# Mutating a nanobody against an AsnC/Lrp ligand-binding domain

The starting design was a nanobody modelled with its CDR3 lying along a strand of its target, a bacterial transcription regulator AsnC/Lrp ligand binding domain-containing protein. All structures and effects on binding here were computed, so they are plausible estimates rather than measurements.

Target sequence: MSAKAFVMVKVEPAATRKVVEQLKKLSGAVVYEVLGPYDIVLDIEADTQKDLTAVLRNSVRTQVGVTVSVTCICF

Starting nanobody: QVQLQESGGGLVQPGGSLRLSCAASGSIYKINVMGWYRQDPGKGRELVALIDDDLNPKYAGSVKGRFTISRDNAKNTVYLEMSSLKPEDTAVYYCNAEQYPSRYIEIYFWGQGTQVTVSS

Here is the predicted structure of the unmutated complex.
């Protein structure tokens, strides 16, 4: 396995269901709705660090309704 | 947590100019990158410009030469000077801040957005 991160995501309350639906479409991602200071936790893998960075930037961090994201990169 | 407050949006004619501002407050960590994204309804947010804490800018090709990003590190405030505005620049503009507290942790914050409308 090449690259992996856990991402904690906070979303506007009205947008949570739509953001979850969009994130579940990502290959290599497991999506958890959680109770806590964040609303969603992603377990996400990609073939390379470059691919992981691209998915995070283009498909996770920029989702409409996301207000904060915290990426914890796995080593 | 960091809070981002945008201002400066509005309605302007083609060829006109606007200046957007975004102030960050509540930061515990250095803000490594600040910037602007924009969004049409039904689409994701697209990069417009970024600026790091050494004041090195990066621009999307569609705005290069027309937009200027700048940053006041003492105030944690980023600005976007927009000139030669086109109808295609119509969007909600979102302020963004990025923090890297360690090599393993990246934190991204978004403002609530300010509308820019370019229309004759």
């Amino acid at each position: 396995m090449s690259a992996k991160a856990f991402v904690m995501v906070k979303v506007e309350p009205a947008a949570t269901r739509k953001v979850v639906e969009q994130l579940k479409k990502l290959s290599g991602a497991v999506v958890y709705e959680v109770l806590g200071p964040y609303d969603i936790v992603l377990d996400i893998e990609a073939d390379t660090q470059k691919d992981l960075t691209a998915v995070l930037r283009n498909s996770v961090r920029t989702q409409v309704g996301v207000t904060v994201s915290v990426t914890c990169i796995c080593f | 947590q960091v809070q981002l407050q945008e201002s400066g949006g509005g309605l302007v004619q083609p060829g006109g100019s606007l200046r957007l501002s975004c102030a960050a407050s509540g930061s515990i960590y250095k803000i490594n990158v600040m910037g602007w994204y924009r969004q049409d309804p039904g689409k994701g947010r697209e990069l417009v410009a970024l600026i790091d804490d050494d004041l090195n800018p990066k621009y999307a090709g569609s705005v290069k030469g027309r937009f200027t990003i700048s940053r006041d590190n003492a105030k944690n405030t980023v600005y976007l000077e927009m000139s030669s505005l086109k109808p295609e620049d119509t969007a909600v503009y979102y302020c963004n801040a990025e923090q890297y507290p360690s090599r393993y942790i990246e934190i991204y914050f978004w403002g609530q957005g300010t509308q820019v409308t370019v229309s004759s």

Numbering is sequential along each chain and follows no antibody scheme. Binder residues Y104, E106, Y108 and W110 made backbone hydrogen bonds with target I73, T71, S69 and T67, respectively. Between them, binder I107 and F109 rested on target V70 and V68. Target R61, in a loop, formed a salt bridge with binder E106 and a hydrogen bond with Y108. From the nanobody framework, Q39 and R45 leaned against target V64 and T62.

## Y104F, I105V and E106W

The mutant combining Y104F, I105V and E106W was about level with the starting design by the score. Binder W106 gave up the salt bridge to target R61 and settled against T53, L56, T71 and I73. Binder F104 added contact with target I73, while position 105 remained peripheral. New packing may have offset the lost charge pair. The mutations were not kept.

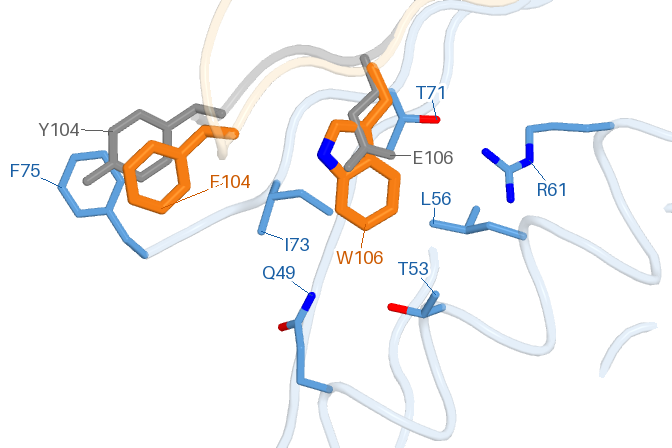
E106W and Y104F, with old side chains in gray, new ones in orange, and target residues including L56, R61, I73 and F75 in blue. Here and below, any dashes link polar atoms that lie close in one sampled model; the text goes by what most predictions agree on, which may be fewer bonds.

## E106W

On its own, E106W was computed to be roughly neutral. The indole again covered target L56, T71 and I73. Binder E98 took over the salt bridge to target R61, while binder W110 lost its hydrogen bond to that residue's backbone. The exchange appeared even, and the starting design remained the best design so far.

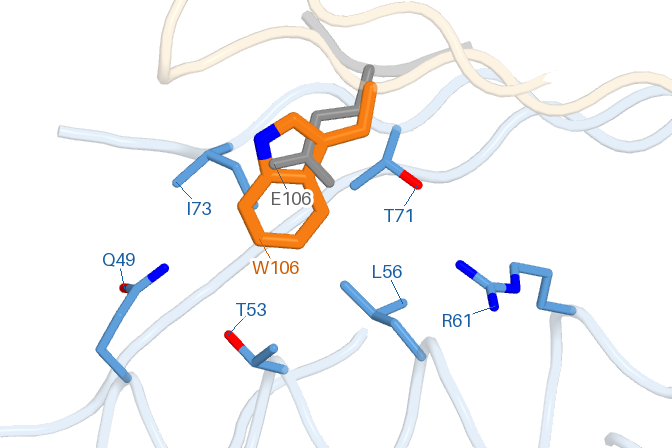
E106W beside target L56, R61, T71 and I73.

## Y104F, I107V and Y108D

Together, Y104F, I107V and Y108D were predicted to stabilize the complex. Where the tyrosine had hydrogen-bonded to target R61, binder D108 formed a salt bridge, and it added a hydrogen bond to target S69. Binder F104 and V107 retained their predecessors' contacts. A carboxylate beside the arginine was a plausible source of the gain, although this mutant did not isolate it. All three mutations were carried forward.

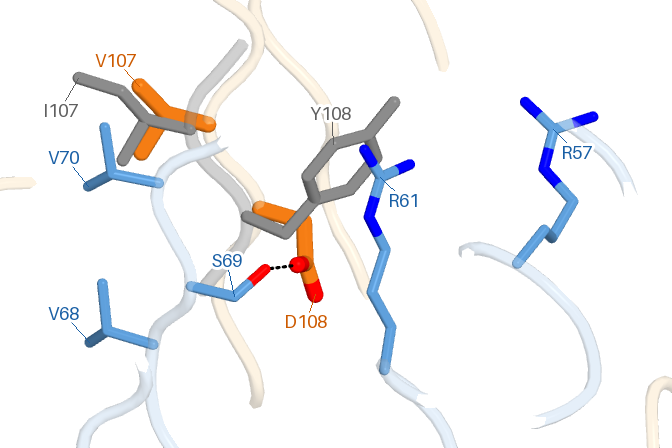
Y108D and I107V with target R61, S69 and V70.

## E106F

E106F was computed to be favorable and was kept. Binder F106 lost the salt bridge to target R61 but preserved the backbone bond to T71 and contact with I73. In the framework, Y37 gained a hydrogen bond to target R61, and R45 a backbone bond to target T62. With binder D108 already pairing with the arginine, the glutamate was probably dispensable.

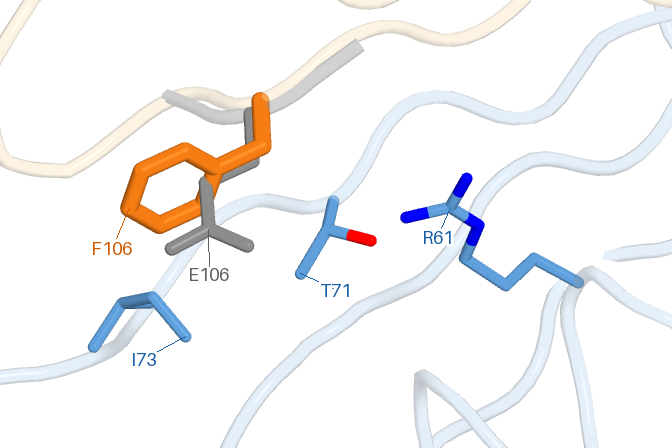
E106F near target R61, T71 and I73.

## F109Y

F109Y left the predicted stability essentially unchanged and was not adopted. Either ring lay against target V68, and the added hydroxyl found no evident partner.

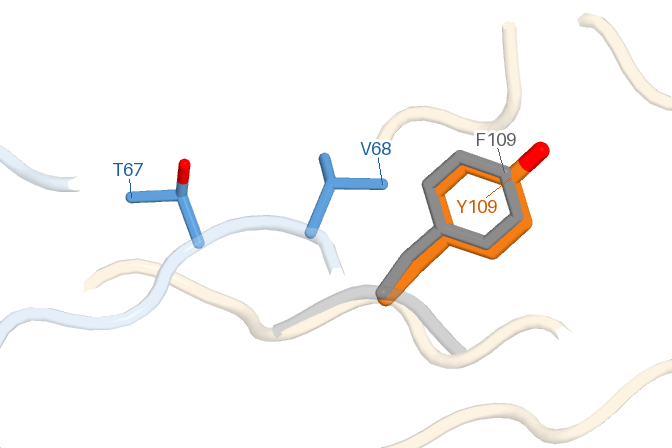
F109Y next to target T67 and V68.

## D108Y

The reversion D108Y was far inferior to the best design so far by the score. Tyrosine still hydrogen-bonded to target R61, but the salt bridge and the extra bond to S69 disappeared. Framework residues Y37, Q39 and R45 also lost contacts. This single mutation showed that aspartate mattered here, probably through its charge and compact size, and D108 stayed.

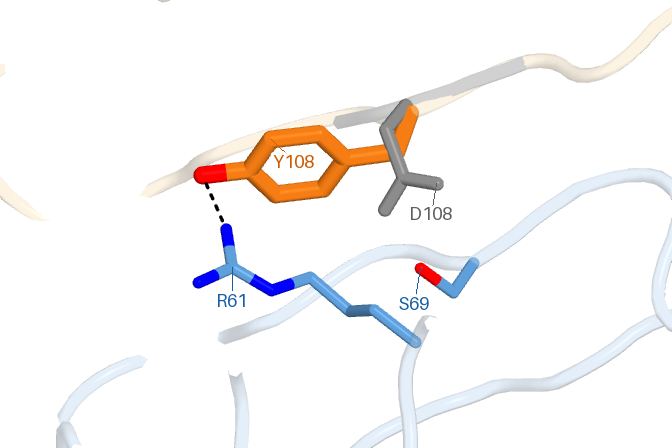
D108Y with target R61 and S69.

## N96F, P101L and F106W

The combination of N96F, P101L and F106W was superior by the score and became the best design so far. Binder F96 lay against target R61, replacing the asparagine's hydrogen bond; aromatic faces often suit arginine. The larger ring of binder W106 reached target L56 and T71 as well as I73. Neither proline nor leucine at 101 touched the target consistently, and binder E98 lost a salt bridge to target R57. The gain could not be assigned to any one mutation.

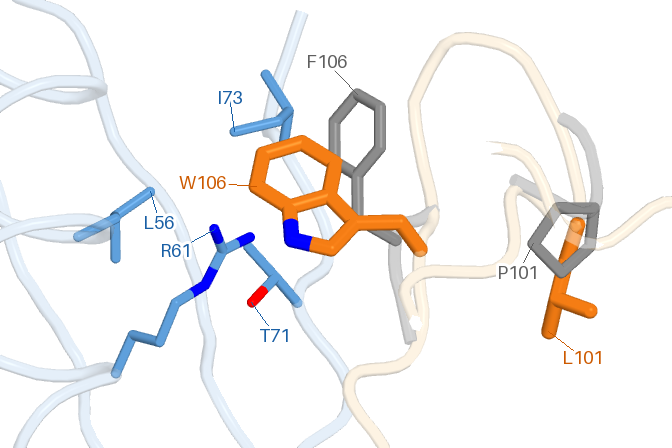
F106W and P101L, shown with target L56, R61, T71 and I73.

## E98S, W106S and D108S

Introducing E98S, W106S and D108S was predicted to destabilize the complex severely. Binder positions 98 and 108 lost their salt bridges to target R61, and the tryptophan's packing vanished. The nanobody slid along the strand, so that S106 paired with target S69 instead of T71, and S108 with T67 instead of S69. The replaced side chains may have held the register, and all were retained.

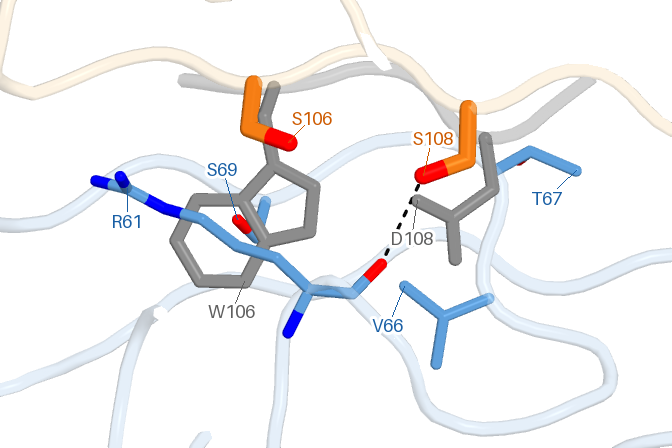
W106S and D108S near target R61, T67 and S69, with the old binder laid onto the new pose.

## W106F, D108N and F109Y

W106F, D108N and F109Y were jointly computed to be highly unfavorable and were dropped. The backbone pairing slipped in the same way, and binder Y109 no longer held contact with target V68. Asparagine resembles aspartate in size but cannot form a salt bridge. Since F106 and Y109 had been tolerated earlier, the missing charge at 108 was the likeliest cause.

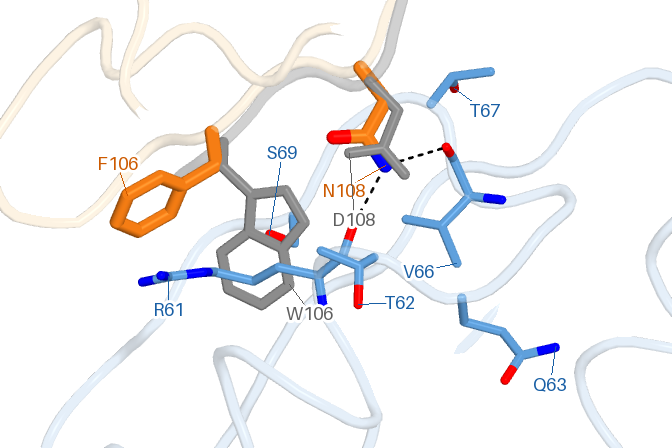
W106F and D108N near target R61, V66, T67 and S69, with the old binder superimposed on the new pose.

## I105S, W106I and V107A

The mutant carrying I105S, W106I and V107A was much inferior by the score and was discarded. Binder I106 kept the backbone bond to target T71 but lost the packing against L56, T71 and I73. Binder S105 and A107 only grazed target C72 and V70, which their predecessors had covered. Backbone pairing apparently needed support from buried nonpolar surface.

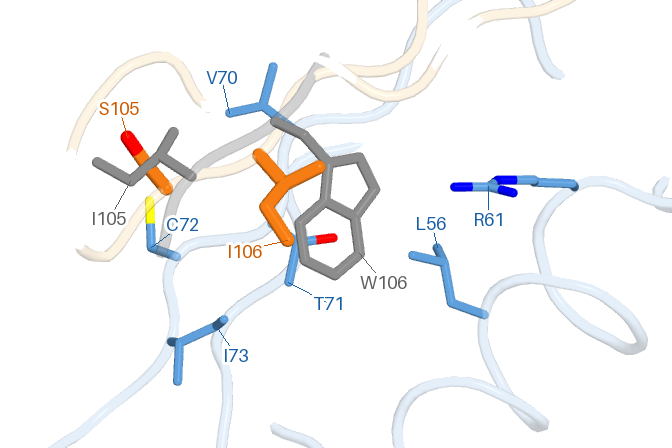
W106I and I105S beside target L56, T71, C72 and I73.

## Y100N, I105R and D108Y

Y100N, I105R and D108Y together were predicted to destabilize the complex greatly, and none was kept. The nanobody could not be placed reliably, so contacts offered no explanation. D108Y had already been costly alone, but the roles of the other mutations remained unknown.

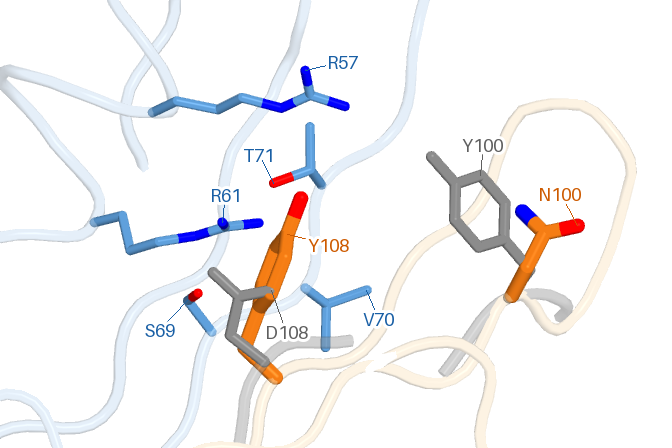
D108Y and Y100N near target R57, R61 and S69, with the mutant laid onto the earlier design's pose.

## F96N, W106E and D108Y

Restoring starting residues through F96N, W106E and D108Y was computed to be strongly unfavorable. Binder E106 regained its salt bridge to target R61, but those from positions 98 and 108 were lost, along with the ring packing of F96 and W106. An acid at 106 seemed a poor substitute for that arrangement, and the mutant was set aside.

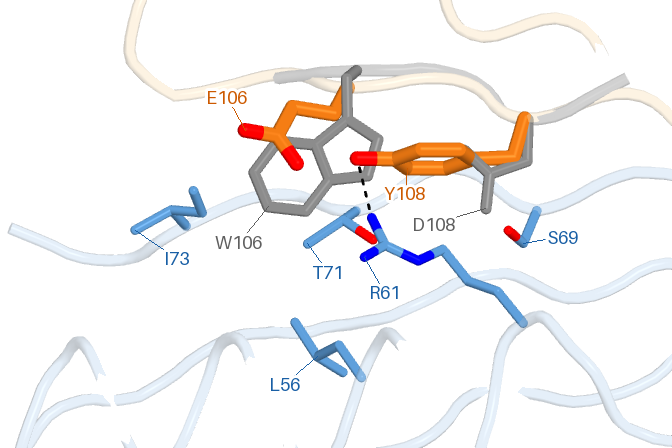
W106E and D108Y with target L56, R61, S69 and T71.

## F96W, V107S and D108Q

With F96W, V107S and D108Q, the design was inferior by the score and was not pursued. Binder W96 still lay against target R61, whereas S107 only brushed target V70. Binder Q108 lacked the salt bridge but hydrogen-bonded to target S69 and T71. Those bonds may have softened the loss, since the strand stayed in register.

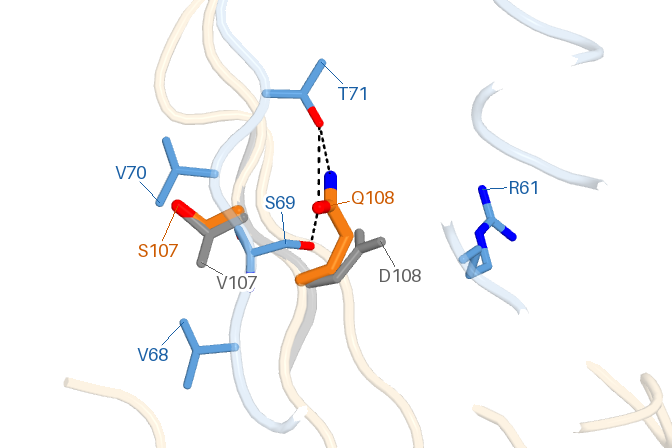
D108Q and V107S near target R61, S69, V70 and T71.

## F96V

The single mutation F96V was predicted to destabilize the complex. Valine made no lasting contact with the target, and new hydrogen bonds from binder R45 to the backbone of target R61 and Q63 evidently did not compensate. F96 was retained, its advantage probably being a ring large enough to cover the arginine.

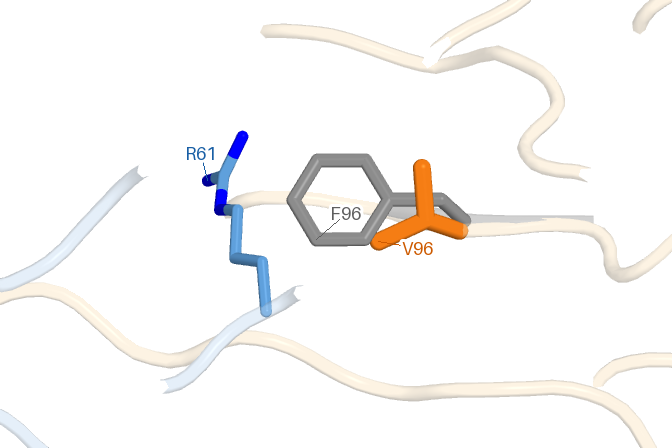
F96V beside target R61.

## E98D

E98D was computed to be unfavorable, so E98 stayed. The shorter acid still formed a salt bridge with target R61, but binder Y37 lost its hydrogen bond to that residue. Side-chain length may have mattered for positioning the arginine among its partners.

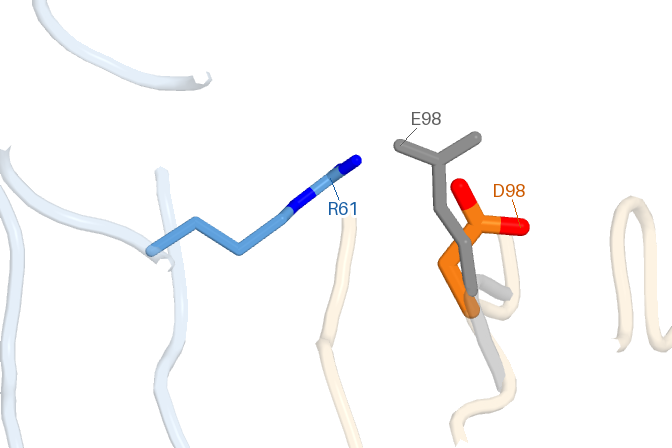
E98D beside target R61.

## F104Y, W106E and D108Y

The reversions F104Y, W106E and D108Y gave a mutant far inferior by the score, which was not kept. Binder Y104 made the same contacts as phenylalanine. E106 lost the tryptophan's packing without regaining a salt bridge, and Y108 replaced the charge pair at target R61 with a hydrogen bond. Binder Y37 and F96 also lost interactions with that arginine. The damage probably came from positions 106 and 108.

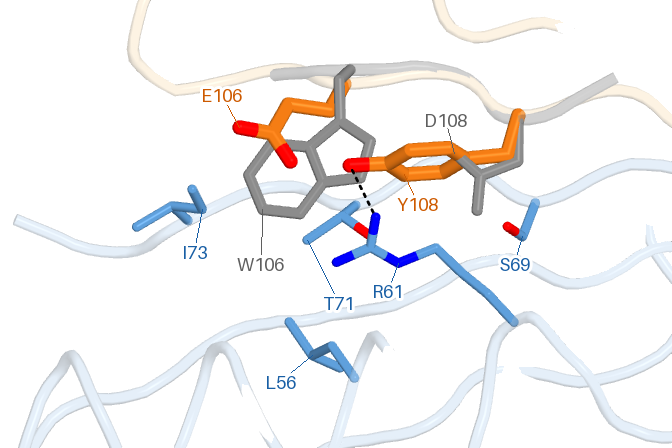
W106E and D108Y among target L56, R61, S69, T71 and I73.

## The final design and what the target wants

The best design overall came from the N96F, P101L and F106W mutant. It differed from the start by N96F, P101L, Y104F, E106W, I107V and Y108D, was far superior to it by the score, and had a confidently predicted interface.

Final nanobody: QVQLQESGGGLVQPGGSLRLSCAASGSIYKINVMGWYRQDPGKGRELVALIDDDLNPKYAGSVKGRFTISRDNAKNTVYLEMSSLKPEDTAVYYCFAEQYLSRFIWVDFWGQGTQVTVSS

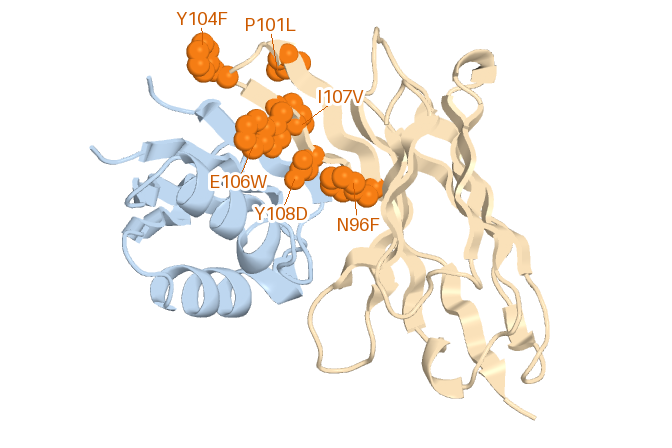
The whole final complex, with the target in pale blue, the binder in pale orange, and side chains that differ from the start as orange spheres.

The predictions favored a binder that paired its backbone at 104, 106, 108 and 110 with the target strand from I73 to T67, and covered that strand with nonpolar side chains. This meant aromatic rings at 104, 109 and 110, aliphatic residues at 105 and 107, and, once D108 was present, an aromatic at 106, where tryptophan reached target L56. Phenylalanine and tyrosine appeared interchangeable at 109, while L101 had no clear role.

They also favored surrounding target R61 with binder aspartate at 108, glutamate at 98, phenylalanine at 96 and framework Y37, while Q39 and R45 held the adjoining target loop. The changes to avoid, by these predictions, were removing the charge at 108, shortening the acid at 98, replacing the ring at 96 with a small side chain, and trimming positions 105 to 107 together.